# Mutating a minibinder against a bacterial mRNA interferase

Target, a bacterial mRNA interferase: MNRGDVYWVNLDPTTGSEINKLRPCVLVGATPINQARRTVVVVPLSTSATARPPITISVSCLGKQVTAVCDQIRTVDKSRLKNVAGSLSDKDLNALDDGLRQILCL

Starting binder: GEEEEEEDVEITPELIAEMEALAAELFAARGKGPKERRAFKKLSKKVRKNRKFLQVALAFLGDYRQEMLADQ

This is the structural model for those sequences.
């Protein structure tokens, strides 16, 4: 689970008999920590949102431009990660880092 | 030639432990005013030095938000 990998992730807090919707999410935490822990930190990707940096950043994934929703950054259990959907380029990861710095005031 | 600001630092166990401790201090100080601001400043200062430090910090700060008065 490398930083910049995109997974289909179940973000729905309700499970059980309901139909779960998977959302593509990019792993933004350092790779060694992703590998060592039961949780990872992700930023969801939206195919319908318009990018308005720094809150939402346009990135290339899934064969098209999608929007990383930086203000929805969150910790998820690895069991919620389903299939690999792709990965972001270093350029897009750097842009995402810049947006996250601003949103988190780091 | 421009000066290169981003060195290729290694993410060592020592760095991970340091960042984890800073994040834990921040979460423990959450809602405590001056203590939270001080803990945040220590973390932010470290994170600003290198993009790799940000990546380590993000692994521990996924759910951190400054306390906000959202429902007044």
């Amino acid at each position: 689970m490398n930083r910049g990998d995109v997974y289909w992730v179940n973000l729905d807090p309700t499970t059980g008999s309901e139909i779960n919707k998977l959302r593509p999410c990019v792993l933004v935490g350092a790779t060694p920590i992703n590998q060592a822990r039961r949780t990872v930190v992700v930023v969801p990707l939206s195919t319908s949102a318009t990018a308005r940096p720094p809150i939402t950043i346009s990135v290339s994934c899934l064969g098209k431009q999608v929007t990383a929703v930086c203000d929805q950054i969150r910790t998820v259990d690895k069991s919620r990660l389903k299939n690999v959907a792709g990965s972001l380029s270093d350029k897009d990861l750097n842009a995402l880092d810049d947006g996250l710095r601003q949103i988190l005031c780091l | 030639g421009e000066e290169e600001e981003e060195e290729d630092v290694e993410i060592t166990p020592e760095l991970i432990a340091e960042m984890e401790a800073l994040a834990a201090e921040l979460f423990a100080a959450r809602g405590k005013g001056p203590k939270e601001r001080r803990a945040f400043k220590k973390l932010s200062k470290k994170v600003r030095k290198n993009r790799k430090f940000l990546q380590v910090a993000l692994a521990f700060l996924g759910d951190y938000r400054q306390e906000m008065l959202a429902d007044q």

All structures and binding effects here are computed predictions, and none has been tested by experiment.

## Mutant 1

Q: In the starting binder, our first reference, Ile11 touches target Pro32, Leu54 touches target Asp97 and Arg101, and Ala59 touches target Ile33. Does I11F/L54V/A59W leave the target bound more firmly?

A: No, far less firmly in the prediction, and no reliable bound arrangement emerges. Tryptophan may be too bulky for an alanine's place, but the three mutations cannot be judged separately.

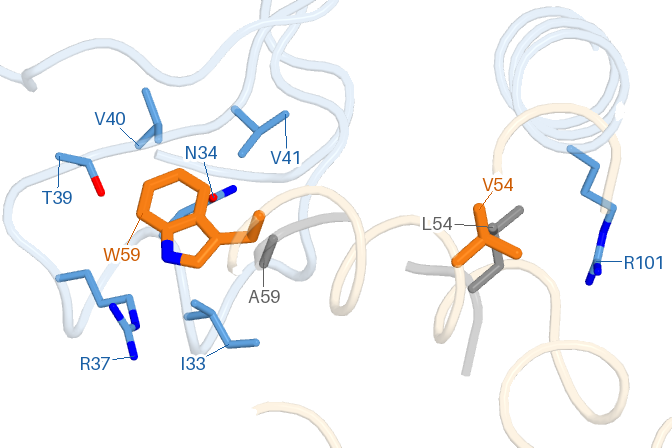
A59W and L54V are laid onto the reference pose near target Ile33, Val41 and Arg101, with old side chains gray, new ones orange and target residues blue. Only one of the repeated predictions is pictured each time, with dashes for its possible hydrogen bonds; some don't hold up in repeat predictions, and the text doesn't count them.

## Mutant 2

Q: Glu20, in the binder's first helix, forms a salt bridge with target Arg37. True or false: E20W weakens binding.

A: True, predicted binding becomes far weaker, and the binder's placement is uncertain. Tryptophan has no negative charge to pair with arginine, which suggests that the salt bridge matters.

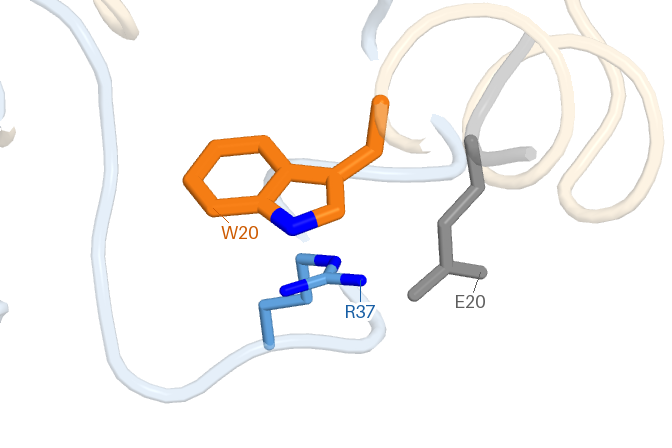
E20W is laid onto the reference pose beside target Arg37.

## Mutant 3

Q: Val56, in the binder's third helix, rests against target Ile33. How would you characterise the effect of V56I?

A: Neutral: modelled binding is essentially unaltered. Isoleucine meets the same target residue, and its extra carbon apparently adds little to this hydrophobic contact. The reference keeps valine.

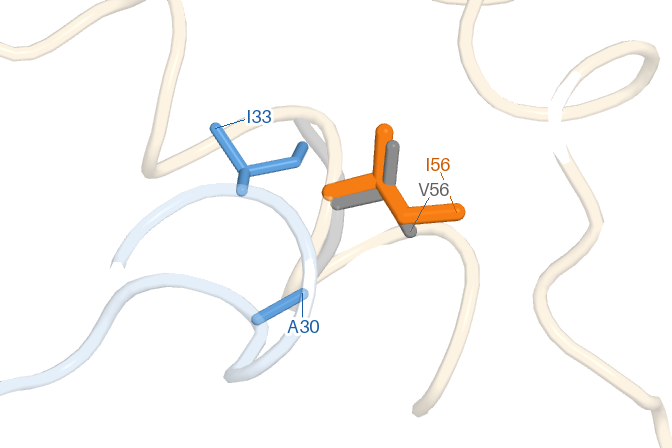
V56I is shown with target Ala30 and Ile33.

## Mutant 4

Q: Leu61, also in the third helix, only grazes target Leu106. By your best estimate, does L61A strengthen, weaken or preserve binding?

A: It weakens binding greatly, by this estimate, leaving no dependable model of the complex. So slight a contact does not explain the loss. Leucine may instead support the binder's own fold.

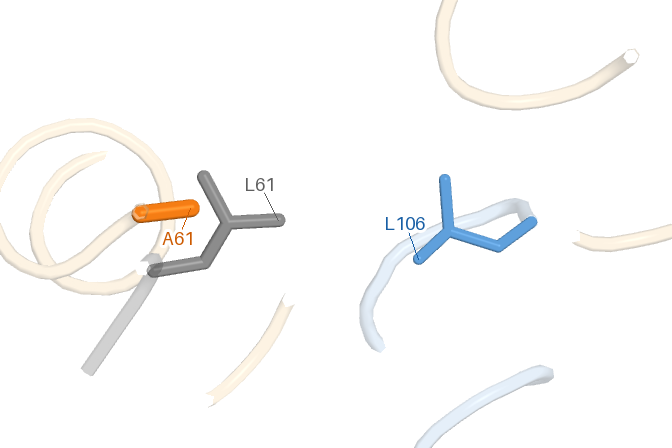
L61A is shown beside target Leu106.

## Mutant 5

Q: Binder Glu20 pairs with target Arg37, and Ala59 touches target Ile33. Val47, in the binder's second helix, touches target Leu106 and hydrogen-bonds through its backbone to target Arg101. Does E20D/V47W/A59D give a firmer hold than the reference?

A: No, the predicted hold is far looser, with no well-defined docking position. A shorter acid at 20, extra bulk at 47 and a charge beside a hydrophobic residue at 59 could each contribute.

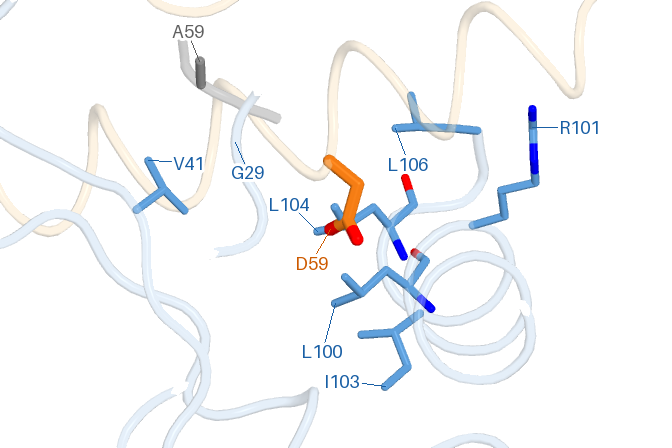
A59D is laid onto the reference pose, with target residues including Gly29, Val41 and Leu100.

## Mutant 6

Q: Binder Ala24 has no steady target contact, Phe40 lies against target Cys105 and Leu106, and Ala59 touches target Ile33. True or false: A24D/F40H/A59S makes a weaker binder.

A: False, it is predicted to bind more strongly and becomes the reference. His40 hydrogen-bonds to the backbone of target Leu104 and Cys105, while Ser59 bonds to that of target Ala30 and still touches Ile33. Asp24 makes no lasting contact. Elsewhere, binder Leu43 now meets target Leu106, and binder Arg65 gains target Ile103 but loses its bond to the backbone of target Asp71.

The new bonds from His40 and Ser59 plausibly help by satisfying exposed backbone groups, though no single mutation can take the credit.

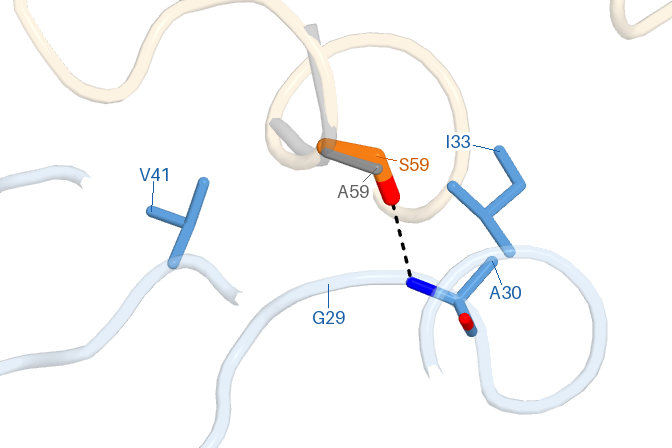
A59S is shown with target Gly29, Ala30, Ile33 and Val41.

## Mutant 7

Q: Gln66, in the binder's third helix, brushes target Asp71. Characterise the effect of Q66E on binding.

A: Neutral: computed binding is about the same, and the mutation is not kept. Glutamate makes no steady target contact, so its charge probably faces solvent.

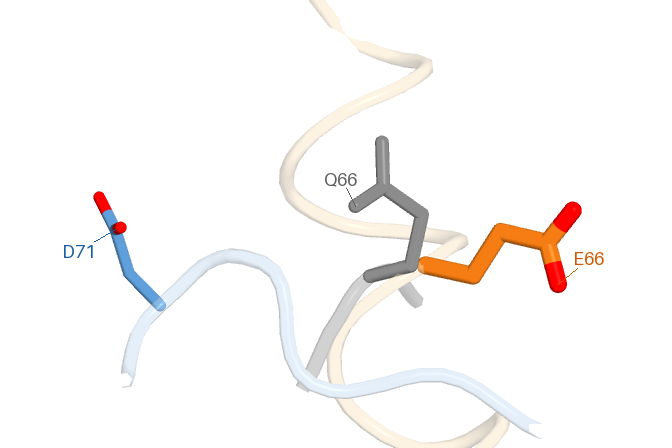
Q66E is shown near target Asp71.

## Mutant 8

Q: Leu69, late in the binder's third helix, has no persistent contact with the target. Would you estimate that L69I strengthens, weakens or preserves binding?

A: It preserves binding, by this estimate. Isoleucine also fails to engage the target, so the change in branching likely matters little. The reference stands.

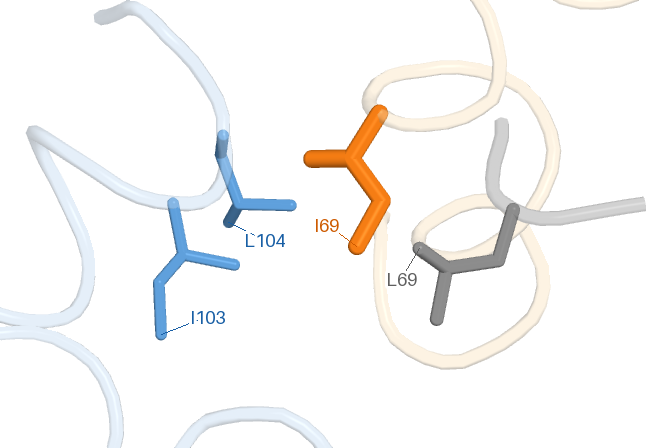
L69I is shown near target Ile103 and Leu104, with the old binder laid onto the new pose.

## Mutant 9

Q: Binder Glu20 still forms its salt bridge with target Arg37. I'm curious: does E20Y leave the target bound more firmly?

A: No, much less firmly in the model, which cannot place the binder with confidence. Like tryptophan, tyrosine offers a ring in place of a charge, apparently a poor exchange beside this arginine.

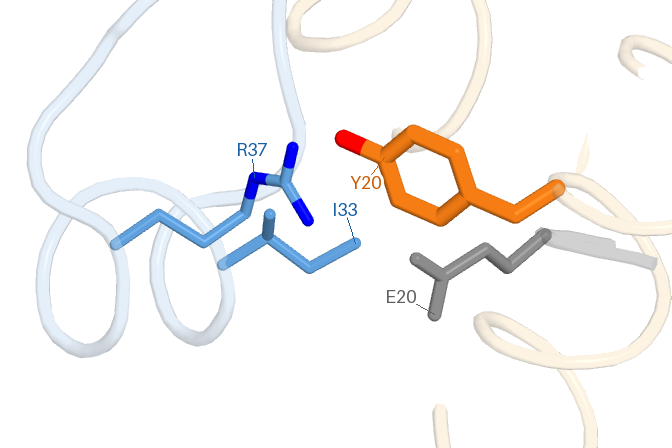
E20Y is laid onto the reference pose near target Ile33 and Arg37.

## Mutant 10

Q: Asn50, in the loop before the binder's third helix, has marginal contact with target Arg101. True or false: N50G weakens binding.

A: False; predicted binding barely shifts. Glycine retains a similarly faint contact, suggesting that the asparagine side chain contributes little. The mutation is not carried forward.

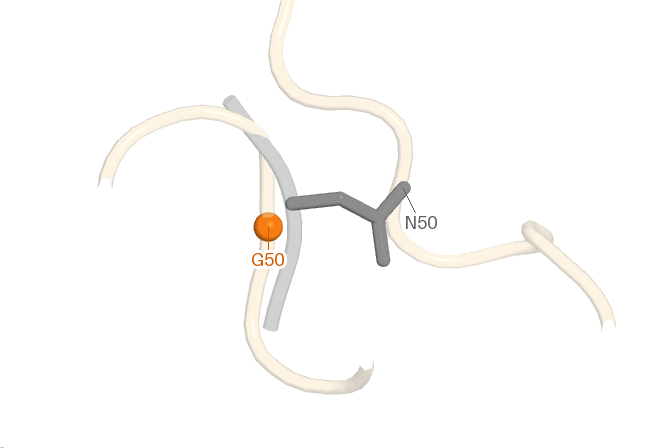
N50G is shown with no target residue close enough to draw.

## Mutant 11

Q: Leu54, early in the binder's third helix, lies against target Asp97 and Arg101. Characterise the effect of L54F.

A: Favourable: predicted binding improves, and this mutant becomes the reference. Phe54 keeps both contacts and also reaches target Leu100 and Leu106. The broad ring probably covers a hydrophobic patch that leucine leaves partly open.

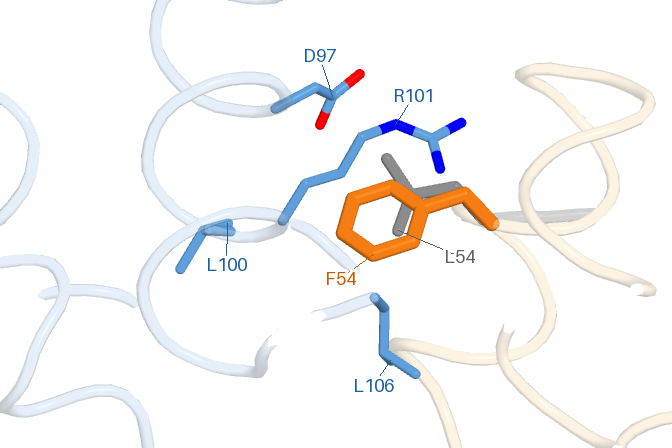
L54F is shown with target Asp97, Leu100, Arg101 and Leu106.

## Mutant 12

Q: Binder Gly1 has no steady target contact, and Glu20 pairs with target Arg37. Binder Gln55 touches target Arg3 and shares a backbone-to-backbone hydrogen bond with target Ala30. What is your best estimate for G1A/E20K/Q55S?

A: It weakens binding, by this estimate. Neither Ala1 nor Lys20 engages the target, while Ser55 keeps the old contacts and also rests against target Ala30. The likeliest cause is the charge reversal that removes the salt bridge, although it is not tested alone.

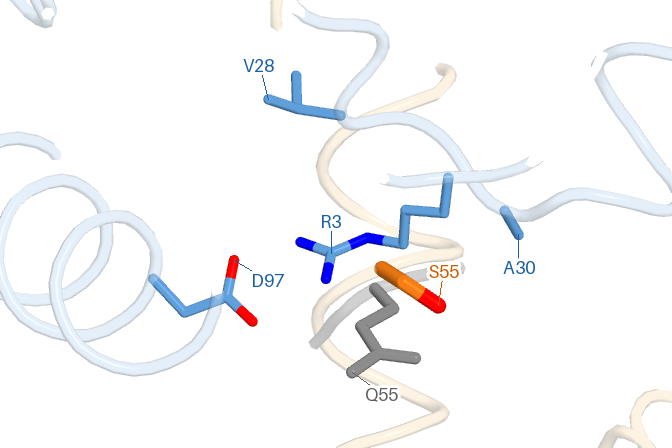
Q55S is shown with target Arg3, Val28, Ala30 and Asp97.

## Mutant 13

Q: In the present reference, binder Gln66 makes no lasting target contact. True or false: Q66E weakens binding in this setting.

A: False; modelled binding again hardly moves. Glutamate finds no partner on the target either, consistent with a tolerant position. The reference keeps glutamine.

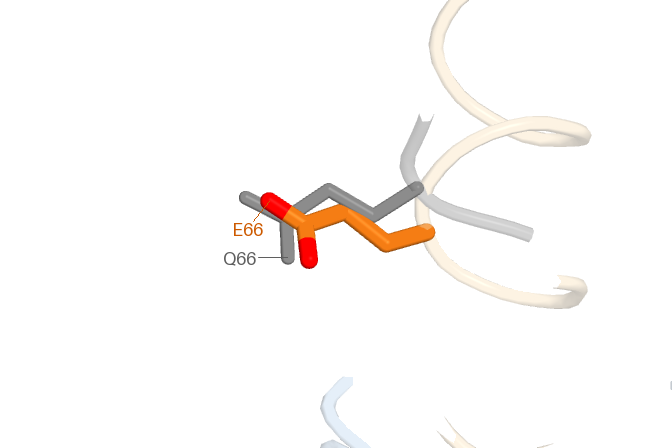
Q66E is shown with no target residue near enough to appear.

## Mutant 14

Q: Binder Leu43 touches target Leu106, the backbone of Val47 bonds to target Arg101, and Arg65 lies against target Ile103 and Leu104. Characterise the effect of L43F/V47L/R65M.

A: Unfavourable: predicted binding suffers. Phe43 and Leu47 both touch target Leu106, and the Arg101 bond survives. Met65 meets target Ile73 and Leu104, and binder Leu69 reaches target Asp71. However, binder His40 loses its bond to the backbone of target Leu104. Larger side chains in the second helix may displace the histidine, but the mutations are not separated here.

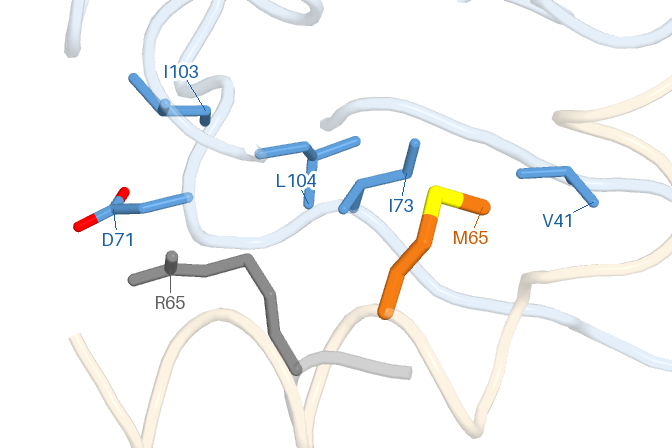
R65M is shown with target Val41, Asp71, Ile73, Ile103 and Leu104.

## Mutant 15

Q: Binder Leu43 sits about a helical turn from His40 and touches target Leu106. Does L43Y hold the target more firmly than the reference does?

A: No, far less firmly, as computed. Tyr43 still touches Leu106, but His40 loses its bonds to the backbone of target Leu104 and Cys105, along with its own Leu106 contact. Together with the previous mutant, this suggests that a ring at 43 crowds the histidine's site.

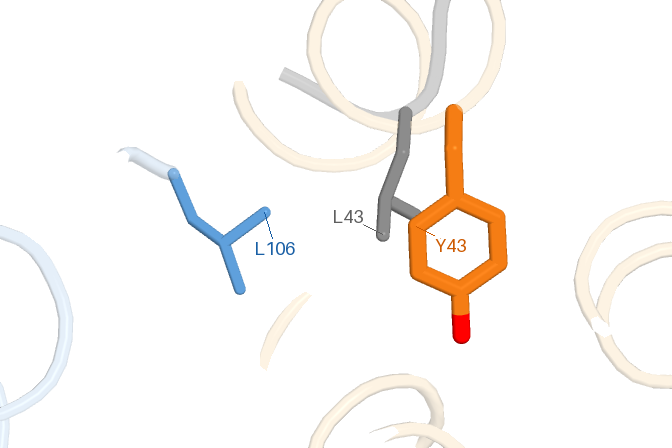
L43Y is shown beside target Leu106.

## Mutant 16

Q: Binder Gln55 touches target Arg3 and bonds, backbone to backbone, with target Ala30. True or false: Q55N makes a weaker binder.

A: False; expected binding is about the same, and the reference stands. Asn55 retains both contacts and adds a hydrogen bond to target Asp97. That bond may do little more than replace one with water.

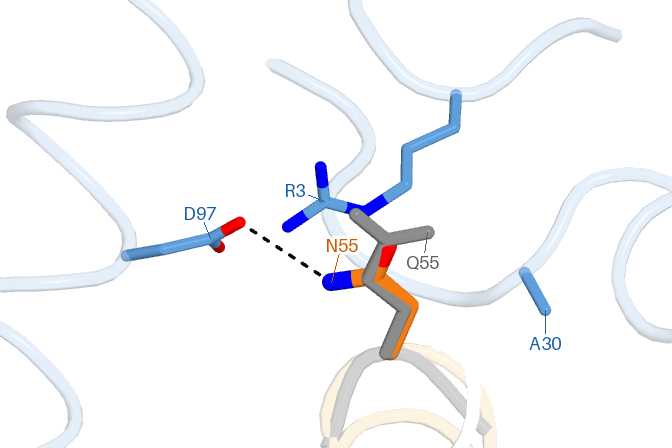
Q55N is shown with target Arg3, Ala30 and Asp97.

## Mutant 17

Q: Arg65, in the binder's third helix, rests on target Ile103 and Leu104. Could you estimate whether R65A strengthens, weakens or preserves binding?

A: It strengthens binding greatly, by this estimate, and becomes the reference. Ala65 only skims target Ile73 and Leu104. Binder Leu69 gains contact with target Asp71, while binder Leu58 loses target Leu100. These contacts alone do not explain so large a gain. Removing a long, charged side chain from hydrophobic surroundings may let the helix settle more comfortably.

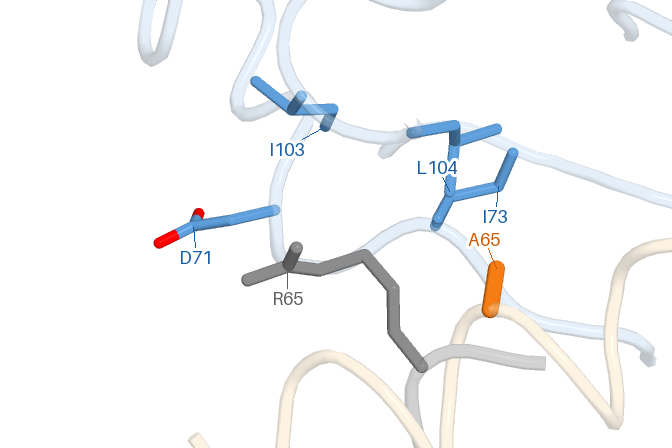
R65A is shown with target Asp71, Ile73, Ile103 and Leu104.

## Mutant 18

Q: Binder Val47 touches target Leu106 and bonds through its backbone to target Arg101. Binder Gln66 now brushes target Ile73, Arg74 and Thr75, and the binder's own Asp71 has no steady target contact. Does V47A/Q66E/D71E bind more firmly?

A: No, it is predicted to bind far less firmly. Ala47 scarcely reaches target Arg101, Glu66 grazes target Ile73 and Arg74, and Glu71 remains unengaged. The binder also loses hydrogen bonds from His40 to target Cys105 and from Arg51 to target Asn94, plus Phe54's contact with target Leu100. Since Q66E is neutral in earlier references, the loss of valine's bulk is the main suspect, though unproven.

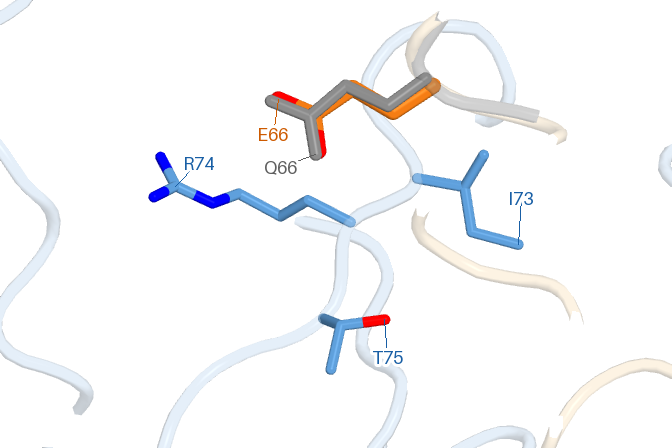
Q66E is shown with target Ile73, Arg74 and Thr75.

## Mutant 19

Q: Ser44, in the binder's second helix, lies against target Leu106. True or false: S44R weakens binding.

A: True, modelled binding becomes weaker. Arg44 still touches Leu106, but binder Asp63 loses a hydrogen bond to target Thr75. A bulky, charged residue here may shift the binder enough to disturb that separate contact.

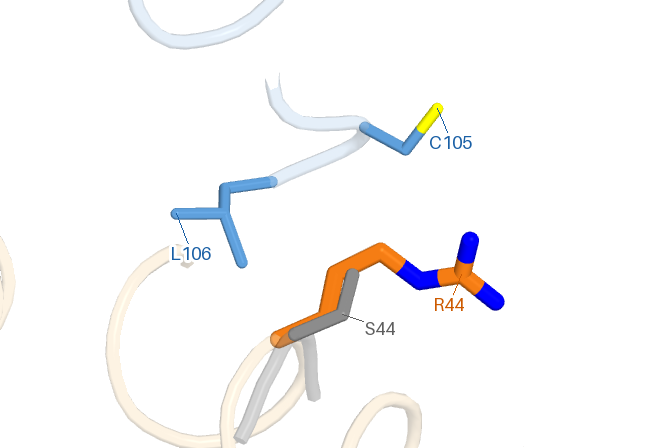
S44R is shown with target Cys105 and Leu106.

## What this target wants from a binder

The best design is mutant 17, which carries A24D/F40H/L54F/A59S/R65A. It is predicted to bind far better than the starting binder, with a confidently modelled interface.

Final sequence: GEEEEEEDVEITPELIAEMEALADELFAARGKGPKERRAHKKLSKKVRKNRKFFQVALSFLGDYAQEMLADQ

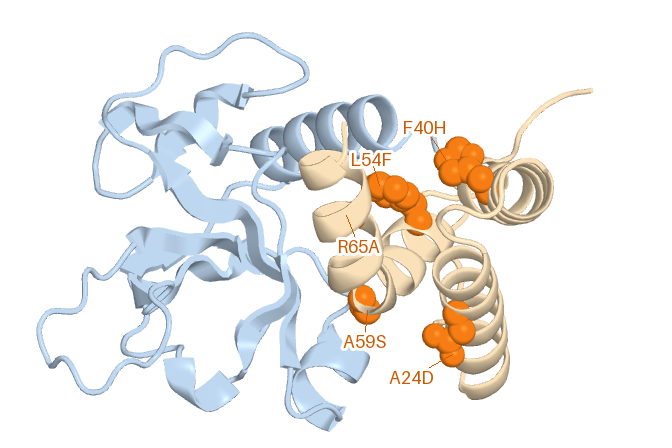
The final complex is shown with the target pale blue, the binder pale orange and the side chains that differ from the start as orange spheres.

Around the target's end, from Leu100 to Leu106, the predictions favour phenylalanine at binder position 54 and modest side chains nearby: Leu43, Ser44 and Val47. They also favour hydrogen bonds to the target's backbone, from His40 to target Leu104 and Cys105 and from Ser59 to target Ala30, although these two residues arrive together with Asp24.

Opposite target Arg37, they favour glutamate at 20, as every mutant that replaces it fares worse. Binder Ile16, Val56 and Phe60 give neighbouring target Ile33 a hydrophobic cover. Alanine is much preferred to arginine at 65, and Leu61 is worth keeping despite its slight contact.

The predictions argue against aromatic residues at 20 or 43, arginine at 44 and alanine at 61. Resizing Val47, or putting tryptophan or aspartate at 59, also looks risky, though that evidence comes only from combined mutations. The single mutations tried at 50, 55, 56, 66 and 69 leave predicted binding about where it was.